The binder, a nanobody, covered a surface of helices, strands and loops on dihydroneopterin triphosphate pyrophosphatase from Bacillaceae, where nonpolar side chains lay among charged, mostly acidic ones. All structures and binding effects described here were inferred by computation, and none was observed experimentally.

Target sequence: MLKYTICFIKLNDEILMLNRQNPPNMGHWNGVGGKIDSGETPKECVIREVKEETGIELYENQAIYKGVTTWLSDGIRHGGMYVFLAELDKNPGLNTPVKMDEGIFDWKFVDWLLDEQNLGSGQLIPRYLPDILMDQQCYEHHFQINDKQVVSYERSVLEHANV

Starting binder sequence: QVQLVESGGGLVQAGDSLRLACAASGITFSKYMMGWFRQAPGKEREYIARIWKNGKYPYYADSVKGRYTISRDNAKNTAYLQMNSLKPEDTANYYCAATTSFSAKDTEEVYAYWGQGTQVTVSS

Modelled complex:
């Protein structure tokens, strides 16, 4: 069972990104998310974490499960997270950039996030974010990482993708 | 006026290849995601491929994956669909479409501009 969630909150052509002020993800733009609490479903975790970190209240039908990202680091360290997309119709009153407890939030254009020369989102997000945003299917996005570098990426379909 | 004009359709035999082109005018082409749809007689329109604004991140429907390749040339304001190993069931009107918006939920509805279509007929 995966221990984490990530949610990409979309408003028009922009995604709400968080540049965390604390390790381990300090200095890169990432989605909103966190660790799943005991007895909590991945969707419940997303709704809680989004409210805690941004103040945005998502209804259950707004958080759409999009599959998982998984990784194997240096051949021994496994990890992964459940991935969600929330498409908003209007700005929920969050004007950015803004500093909050978790770090700096900013609405980022998808064009910027997917630019080949952009290194601000790390190595993982640009490989799987297009599928999250533009594909109805749920996938497993699997990465092998050696010495902090992605050395392979494989995508597979998840057939009974309920969370 | 925005116009998308498809070309390259025609009558071919099973196993043949065709390359469709979609020439765009009246837009800043590099700011648009391009998609291809098809509609066979008596069927709903099918989303078969799309390509991001920078020519990366292609998507293909399972029905065409491995046989079709989408591409674009932003200097020529043209998107392409290379169709290989054609089958009679690929017979359809093929439409290109363009949008600056995208959504995982309602793919056809996010496309703002549409071509008039080009007919592809594959005989056995």
């Amino acid at each position: 069972m995966l221990k984490y969630t990530i949610c990409f909150i979309k408003l028009n052509d922009e995604i709400l990104m968080l540049n965390r002020q604390n390790p381990p993800n300090m200095g890169h733009w990432n989605g909103v998310g966190g660790k799943i609490d005991s007895g909590e479903t991945p969707k419940e975790c997303v709704i809680r974490e989004v409210k805690e970190e941004t103040g945005i209240e998502l209804y259950e039908n707004q958080a759409i499960y999009k599959g998982v990202t998984t990784w194997l680091s240096d051949g021994i360290r496994h990890g992964g997270m459940y991935v969600f997309l929330a498409e908003l119709d209007k700005n929920p009153g969050l004007n950015t950039p803004v500093k909050m407890d978790e770090g700096i939030f900013d609405w980022k254009f998808v064009d910027w996030l997917l630019d080949e020369q952009n290194l601000g989102s790390g190595q993982l997000i640009p490989r799987y974010l297009p599928d999250i945003l533009m594909d109805q299917q749920c996938y497993e996005h699997h990465f092998q990482i050696n010495d902090k570098q992605v050395v392979s990426y494989e995508r597979s379909v998840l057939e009974h993708a309920n969370v | 006026q925005v116009q998308l004009v498809e070309s390259g359709g025609g009558l071919v035999q099973a196993g043949d290849s065709l390359r469709l082109a979609c020439a765009a005018s009246g837009i800043t082409f590099s700011k648009y995601m391009m998609g291809w749809f098809r509609q066979a007689p008596g069927k709903e329109r099918e989303y078969i491929a799309r390509i991001w604004k920078n020519g990366k991140y292609p998507y293909y429907a399972d029905s065409v994956k491995g046989r079709y390749t989408i591409s674009r040339d932003n200097a020529k304001n043209t998107a392409y669909l290379q169709m290989n190993s054609l089958k009679p069931e690929d017979t359809a009107n093929y439409y290109c479409a363009a949008t600056t918006s995208f959504s995982a939920k309602d793919t056809e509805e996010v496309y703002a501009y549409w071509g008039q279509g080009t007919q592809v007929t594959v005989s056995s």

Residues are numbered sequentially along each chain, without an antibody numbering scheme. Each design was made from, and compared with, the best one so far, called the template. Substituted residues always belong to the binder, and their contact partners to the target.

## Design 1

Phenylalanine 102 in CDR3 was changed to tyrosine. Its backbone had hydrogen-bonded to the target's Lys10, and it lay against Lys10, Asp13, Val110, Leu133 and Met134. With tyrosine introduced, predicted affinity fell. No reliable binding mode emerged, so the added hydroxyl may have fitted poorly in these surroundings. The template was kept.

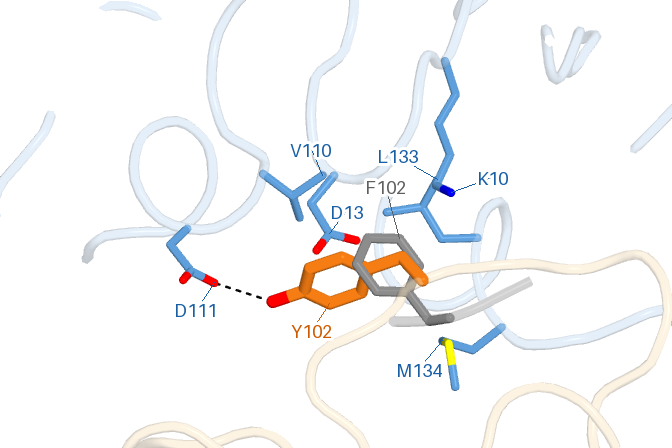
Phenylalanine 102 (gray) to tyrosine (orange), with target residues in blue, including Lys10, Val110, Asp111 and Met134. The close-ups each come from a single predicted structure, whose polar contacts are dashed; the text follows the consensus of the predictions, so the two can differ.

## Design 2

Tyrosine 59 in CDR2, which rested on the target's Asp135, was changed to arginine, and lysine 105 in CDR3, whose backbone bonded to Gln136, to glutamine. Set against the template, the variant was predicted to bind less well and was dropped. Its placement was uncertain, and neither substitution could be singled out.

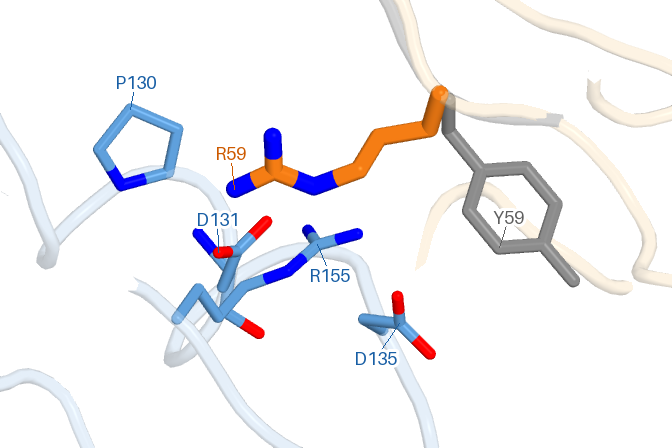
Tyrosine 59 to arginine, laid onto the template's pose, with the target's Pro130, Asp131, Asp135 and Arg155.

## Design 3

Lysine 53 in CDR2, salt-bridged to the target's Asp111, was changed to leucine. The substitution was computed to be detrimental and was discarded. The model gave no dependable complex, plausibly because leucine could offer the carboxylate neither charge nor a hydrogen bond.

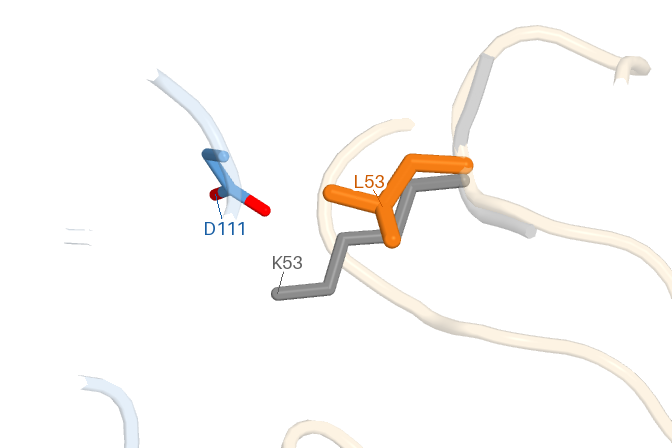
Lysine 53 to leucine, laid onto the template's pose, with the target's Asp111.

## Design 4

Phenylalanine 102, lying between the target's Lys10, Asp13, Val110, Leu133 and Met134, was changed to leucine. Modelled affinity fell, and the template stood. The binder could not be placed with confidence; a smaller, nonaromatic side chain may have covered this patch inadequately.

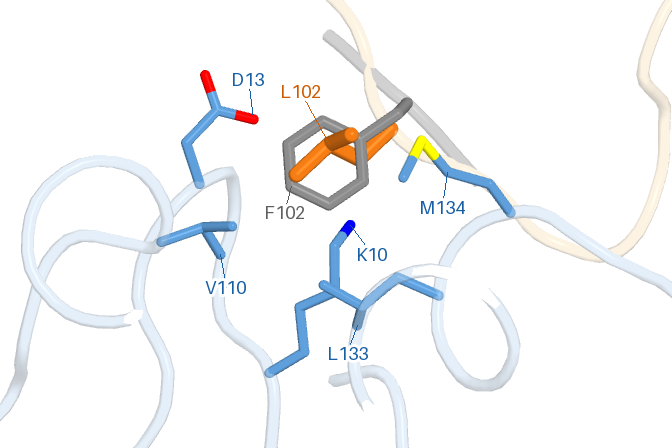
Phenylalanine 102 to leucine, with the target's Lys10, Asp13, Val110, Leu133 and Met134.

## Design 5

Tryptophan 52 was changed to asparagine, serine 101 to threonine, phenylalanine 102 to tyrosine and valine 110 to leucine. Trp52 had shared the target's Val110 and Met134 with Phe102 and also touched Leu114, whereas the binder's Ser101 and Val110 had no stable partners. Predicted binding was inferior to the template's, and the set was rejected. No trustworthy pose resulted. A small polar asparagine probably suited the nonpolar patch poorly, but the tyrosine had already been unfavorable alone.

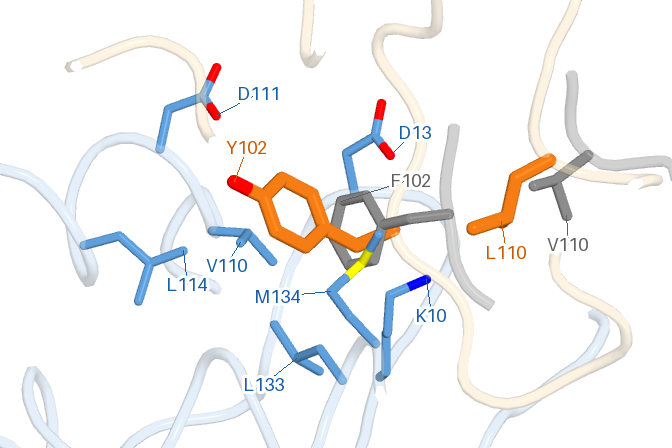
Phenylalanine 102 to tyrosine and valine 110 to leucine, with the target's Val110, Asp111, Leu114 and Met134.

## Design 6

Lysine 53 was changed to arginine, tyrosine 57 to isoleucine, phenylalanine 102 to tyrosine and threonine 107 to glutamine. Lys53 had paired with the target's Asp111, Phe102 had covered the patch around Met134, and Thr107 had grazed Gln136. Tyr57 had lain against Leu114 and Pro130 and bonded to the Leu114 backbone. The combination was predicted to be detrimental and was not kept. The binding mode was unresolved, leaving the cause unassigned.

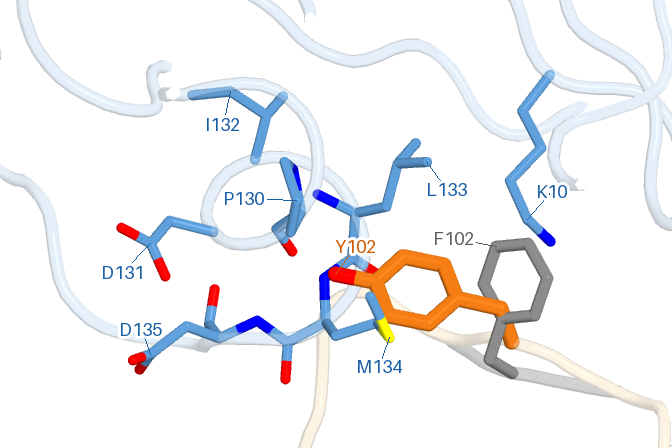
Phenylalanine 102 to tyrosine, laid onto the template's pose, with the target's Lys10, Pro130, Leu133 and Met134.

## Design 7

Lysine 53, the partner of the target's Asp111, was changed to arginine, and tyrosine 57, beside Leu114 and Pro130, to tryptophan. With both introduced, predicted affinity rose, and this design became the template.

Arg53 formed salt bridges with Asp13 as well as Asp111. Trp57 lacked the hydrogen bond to Leu114 but still lay against it and Pro130, while the binder's Tyr59 left Asp135. The wider reach of the guanidinium group or the larger ring could have been responsible.

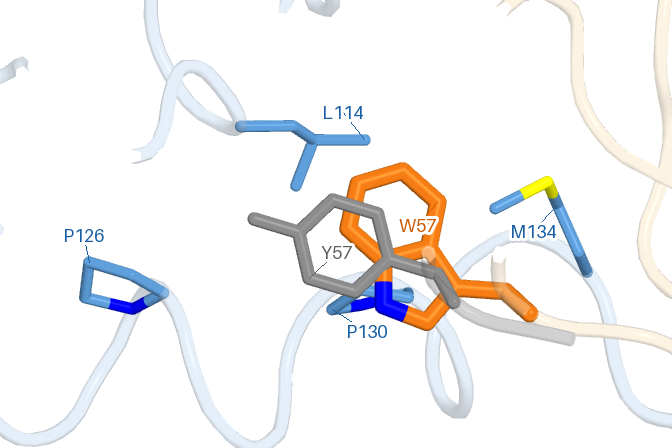
Tyrosine 57 to tryptophan, with the target's Leu114, Pro126, Pro130 and Met134.

## Design 8

Tryptophan 52 was changed to leucine, proline 58 to alanine, phenylalanine 102 to tyrosine and alanine 104 to valine. Trp52 had touched the target's Val110 and Met134 and hydrogen-bonded to Asp111, while Pro58 had no lasting contact. Phe102 had met Lys10, Asp13, Val110 and Leu133, and the Ala104 backbone had bonded to Glu87 and Leu133. Against the template, predicted binding was superior, and all four substitutions were carried forward.

The binder shifted, and Leu52 settled against Pro130 and Met134. Tyr102 touched Asp13, Val110, Leu114 and Met134, bonded through its backbone to Lys10 and Asp13, and hydrogen-bonded to Asp111. Val104 kept the bond to Leu133 and leaned on that residue and Gln136. The binder's Trp57 traded Leu114 for Arg127, and its Tyr59 bonded to the backbone of Pro130 and Asp131. The bonds to Glu87 and the Asp13 salt bridge were lost.

Shrinking residue 52 may have let Tyr102 take over Asp111. Yet tyrosine had also been paired with the small Asn52 without predicted benefit, so a nonpolar residue at 52, or the other changes, presumably mattered too.

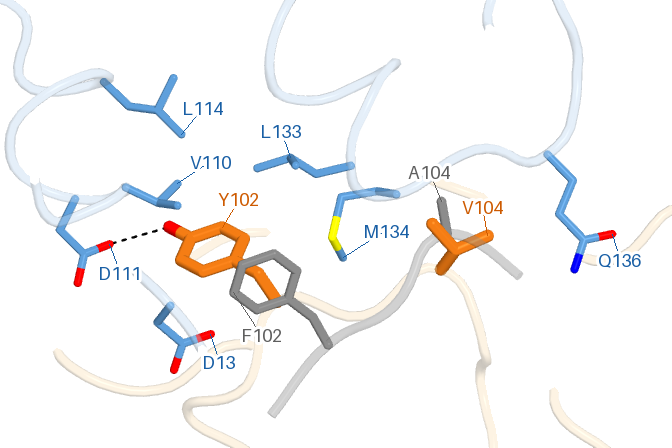
Phenylalanine 102 to tyrosine and alanine 104 to valine, with the target's Asp111, Leu114, Leu133, Met134 and Gln136.

## Design 9

Tyrosine 59 was changed to aspartate. It had hydrogen-bonded to the target's Pro130 and Asp131 and lay against both, along with Met134 and Asp135. The computed effect on binding was inconsequential, and the template remained. Asp59 sat near the like charge of Asp135, but the binder's Trp57 left Arg127 for Asp131 and Met134, perhaps compensating.

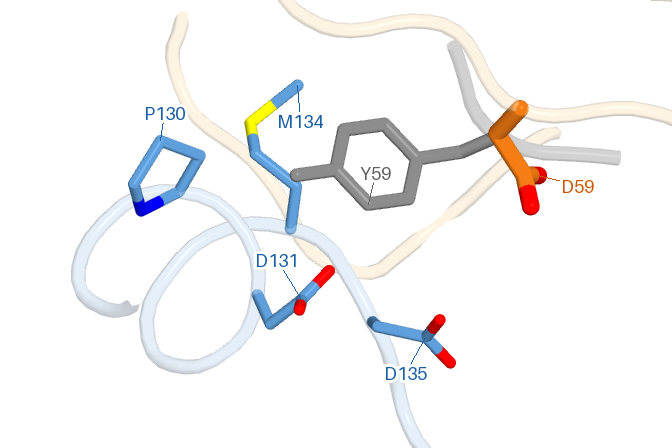
Tyrosine 59 to aspartate, with the target's Pro130, Asp131, Met134 and Asp135.

## Design 10

Tryptophan 57, against the target's Arg127 and Pro130, was changed to tyrosine, and aspartate 106, which had no steady partner, to glycine. Predicted affinity fell, and neither was retained. Tyr57 reached only Pro130, and Gly106 made no contact. The smaller ring may have been costly, although glycine could also have loosened CDR3.

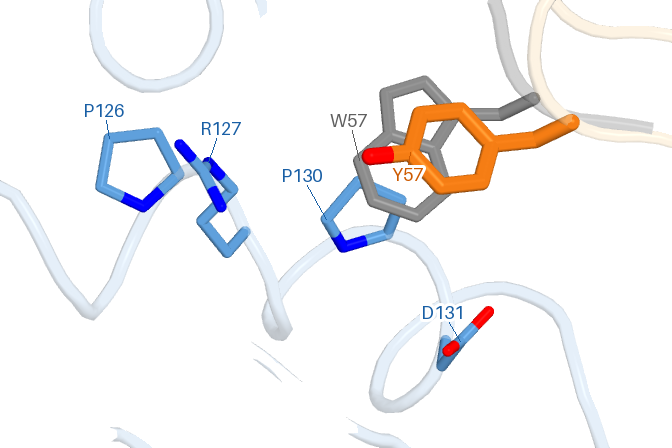
Tryptophan 57 to tyrosine, with the target's Pro126, Arg127, Pro130 and Asp131.

## Design 11

Tyrosine 59, spanning the target's Pro130, Asp131, Met134 and Asp135, was changed to threonine. Modelled binding was about the same as that of the template, which stayed in place. Thr59 only brushed Asp135, and the binder's Trp57 again moved from Arg127 to Asp131 and Met134, apparently filling in for the tyrosine.

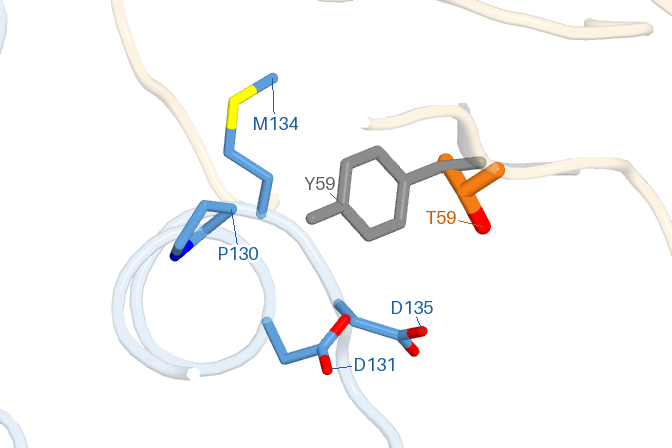
Tyrosine 59 to threonine, with the target's Pro130, Asp131, Met134 and Asp135.

## Design 12

Arginine 53 and tyrosine 59 were each changed to serine, serine 101 to leucine and serine 103 to glycine. Arg53 had paired with the target's Asp111, and Tyr59 with Pro130 and Asp131. Ser101 had lightly touched Asp13, and Ser103 had grazed Leu133 and Met134. The set was predicted to be strongly detrimental and was discarded. No credible complex was obtained. Losing the charge at 53 was a plausible contributor, as in design 3, but was not isolated.

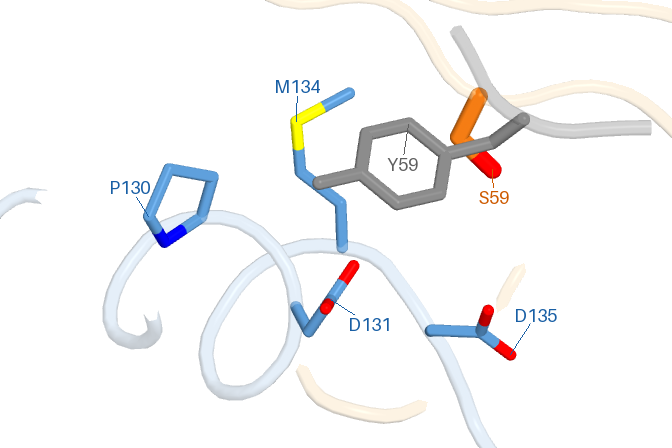
Tyrosine 59 to serine, with the target's Pro130, Asp131, Met134 and Asp135.

## Design 13

The binder's valine 110, a CDR3 residue without stable target contact, was changed to leucine. Predicted affinity rose, and the variant became the template. Leu110 also stayed clear of the target, while the binder's Val104 gained Met134 and its Trp57 lost Arg127. The effect was presumably indirect, perhaps through the shape of the loop.

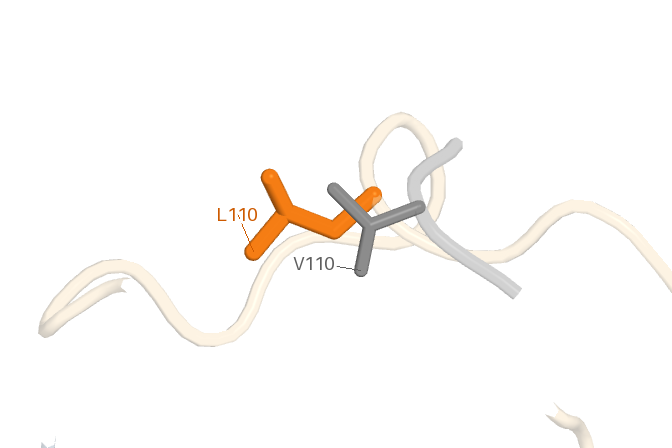
Valine 110 to leucine in the binder, with no target residue close enough to be drawn.

## Design 14

Tyrosine 59, bonded to the target's Pro130 and Asp131 and touching Met134 and Asp135, was changed to proline. Predicted binding was far inferior to that of the template, which was retained. Pro59 scarcely reached Asp135, and the binder's Trp57 took up Asp131 and Met134. These contacts resembled those with threonine and did not explain the loss; proline may instead have strained the binder's backbone.

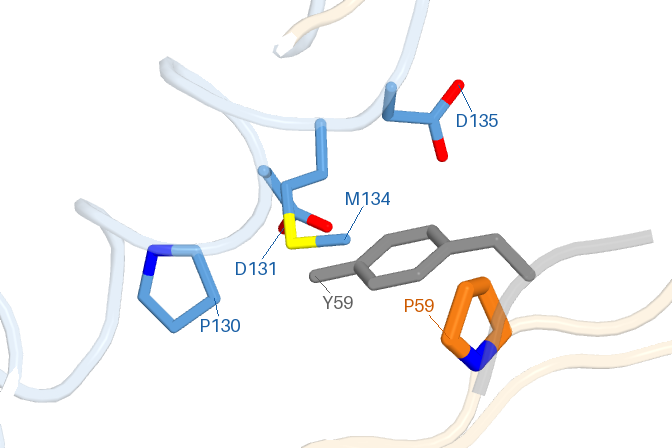
Tyrosine 59 to proline, with the target's Pro130, Asp131, Met134 and Asp135.

## Design 15

Serine 101, in slight contact with the target's Asp13, was changed to threonine. The substitution was computed to be beneficial and entered the template. Thr101 touched Asp13 just as lightly, so the contacts gave no explanation, though the branched side chain might have steadied CDR3.

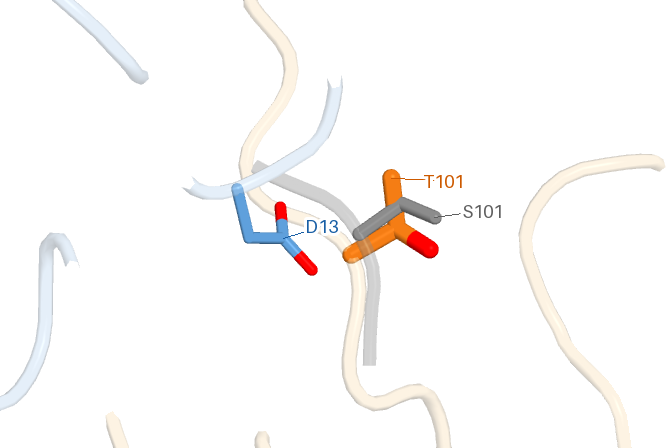
Serine 101 to threonine, with the target's Asp13.

## Design 16

Methionine 33 in CDR1, which grazed the target's Met134, was changed to asparagine, and valine 104 to leucine. Val104 had touched Met134 and Asp135 and shared a backbone hydrogen bond with Leu133. With the pair introduced, predicted affinity rose, and both were kept. Asn33 had no steady partner, whereas Leu104 preserved valine's contacts and also lay against Leu85 and Leu133. Added nonpolar burial was a likely reason, although neither substitution was tested alone.

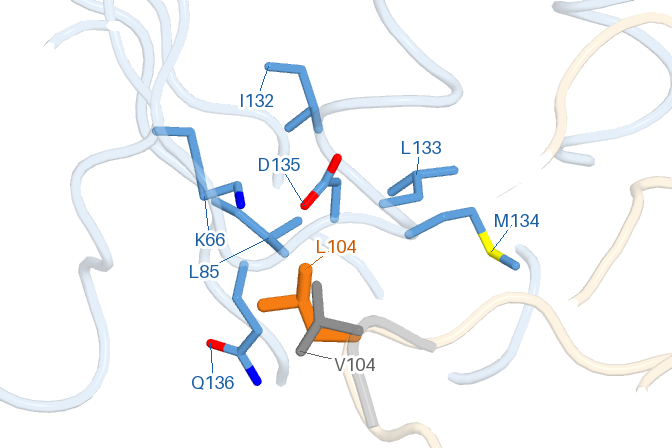
Valine 104 to leucine, with the target's Leu85, Leu133, Met134 and Asp135.

## The final design

Design 16 was the best overall, with a confidently modelled interface and far better predicted binding than the starting design. It carried Asn33, Leu52, Arg53, Trp57, Ala58, Thr101, Tyr102, Leu104 and Leu110.

Final binder sequence: QVQLVESGGGLVQAGDSLRLACAASGITFSKYNMGWFRQAPGKEREYIARILRNGKWAYYADSVKGRYTISRDNAKNTAYLQMNSLKPEDTANYYCAATTTYSLKDTEELYAYWGQGTQVTVSS

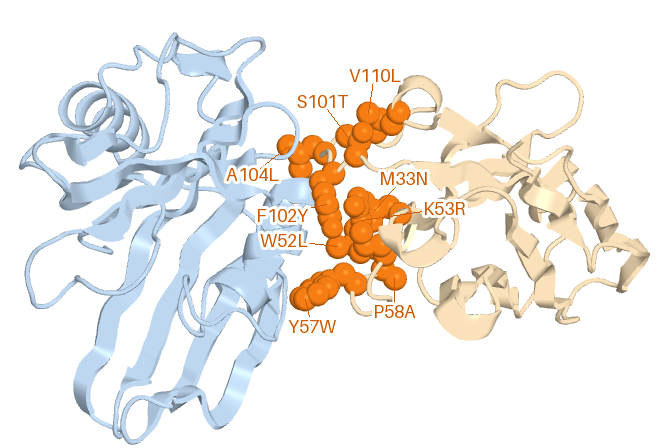
The final complex, with the target in pale blue, the binder in pale orange and side chains differing from the start as orange spheres.

The predictions favored enclosing the target's Met134, which the binder's Arg50, Leu52, Tyr59, Tyr102 and Leu104 all touched. They favored nonpolar side chains at 52 for Pro130 and at 104 for Leu85 and Leu133, and a large ring at 57 over Arg127 and Pro130. Position 102 suited an aromatic residue against the target's Val110, with tyrosine bonding to Asp111 but favored only alongside the other changes of design 8. At the acidic rim, the binder's Arg53 paired with Asp111, and its unvaried Lys56 with Glu116. Threonine at 101 and leucine at 110 helped with little or no contact.

The predictions argued against removing the positive charge at 53, placing leucine at 102 or introducing proline at 59, although that position tolerated aspartate and threonine.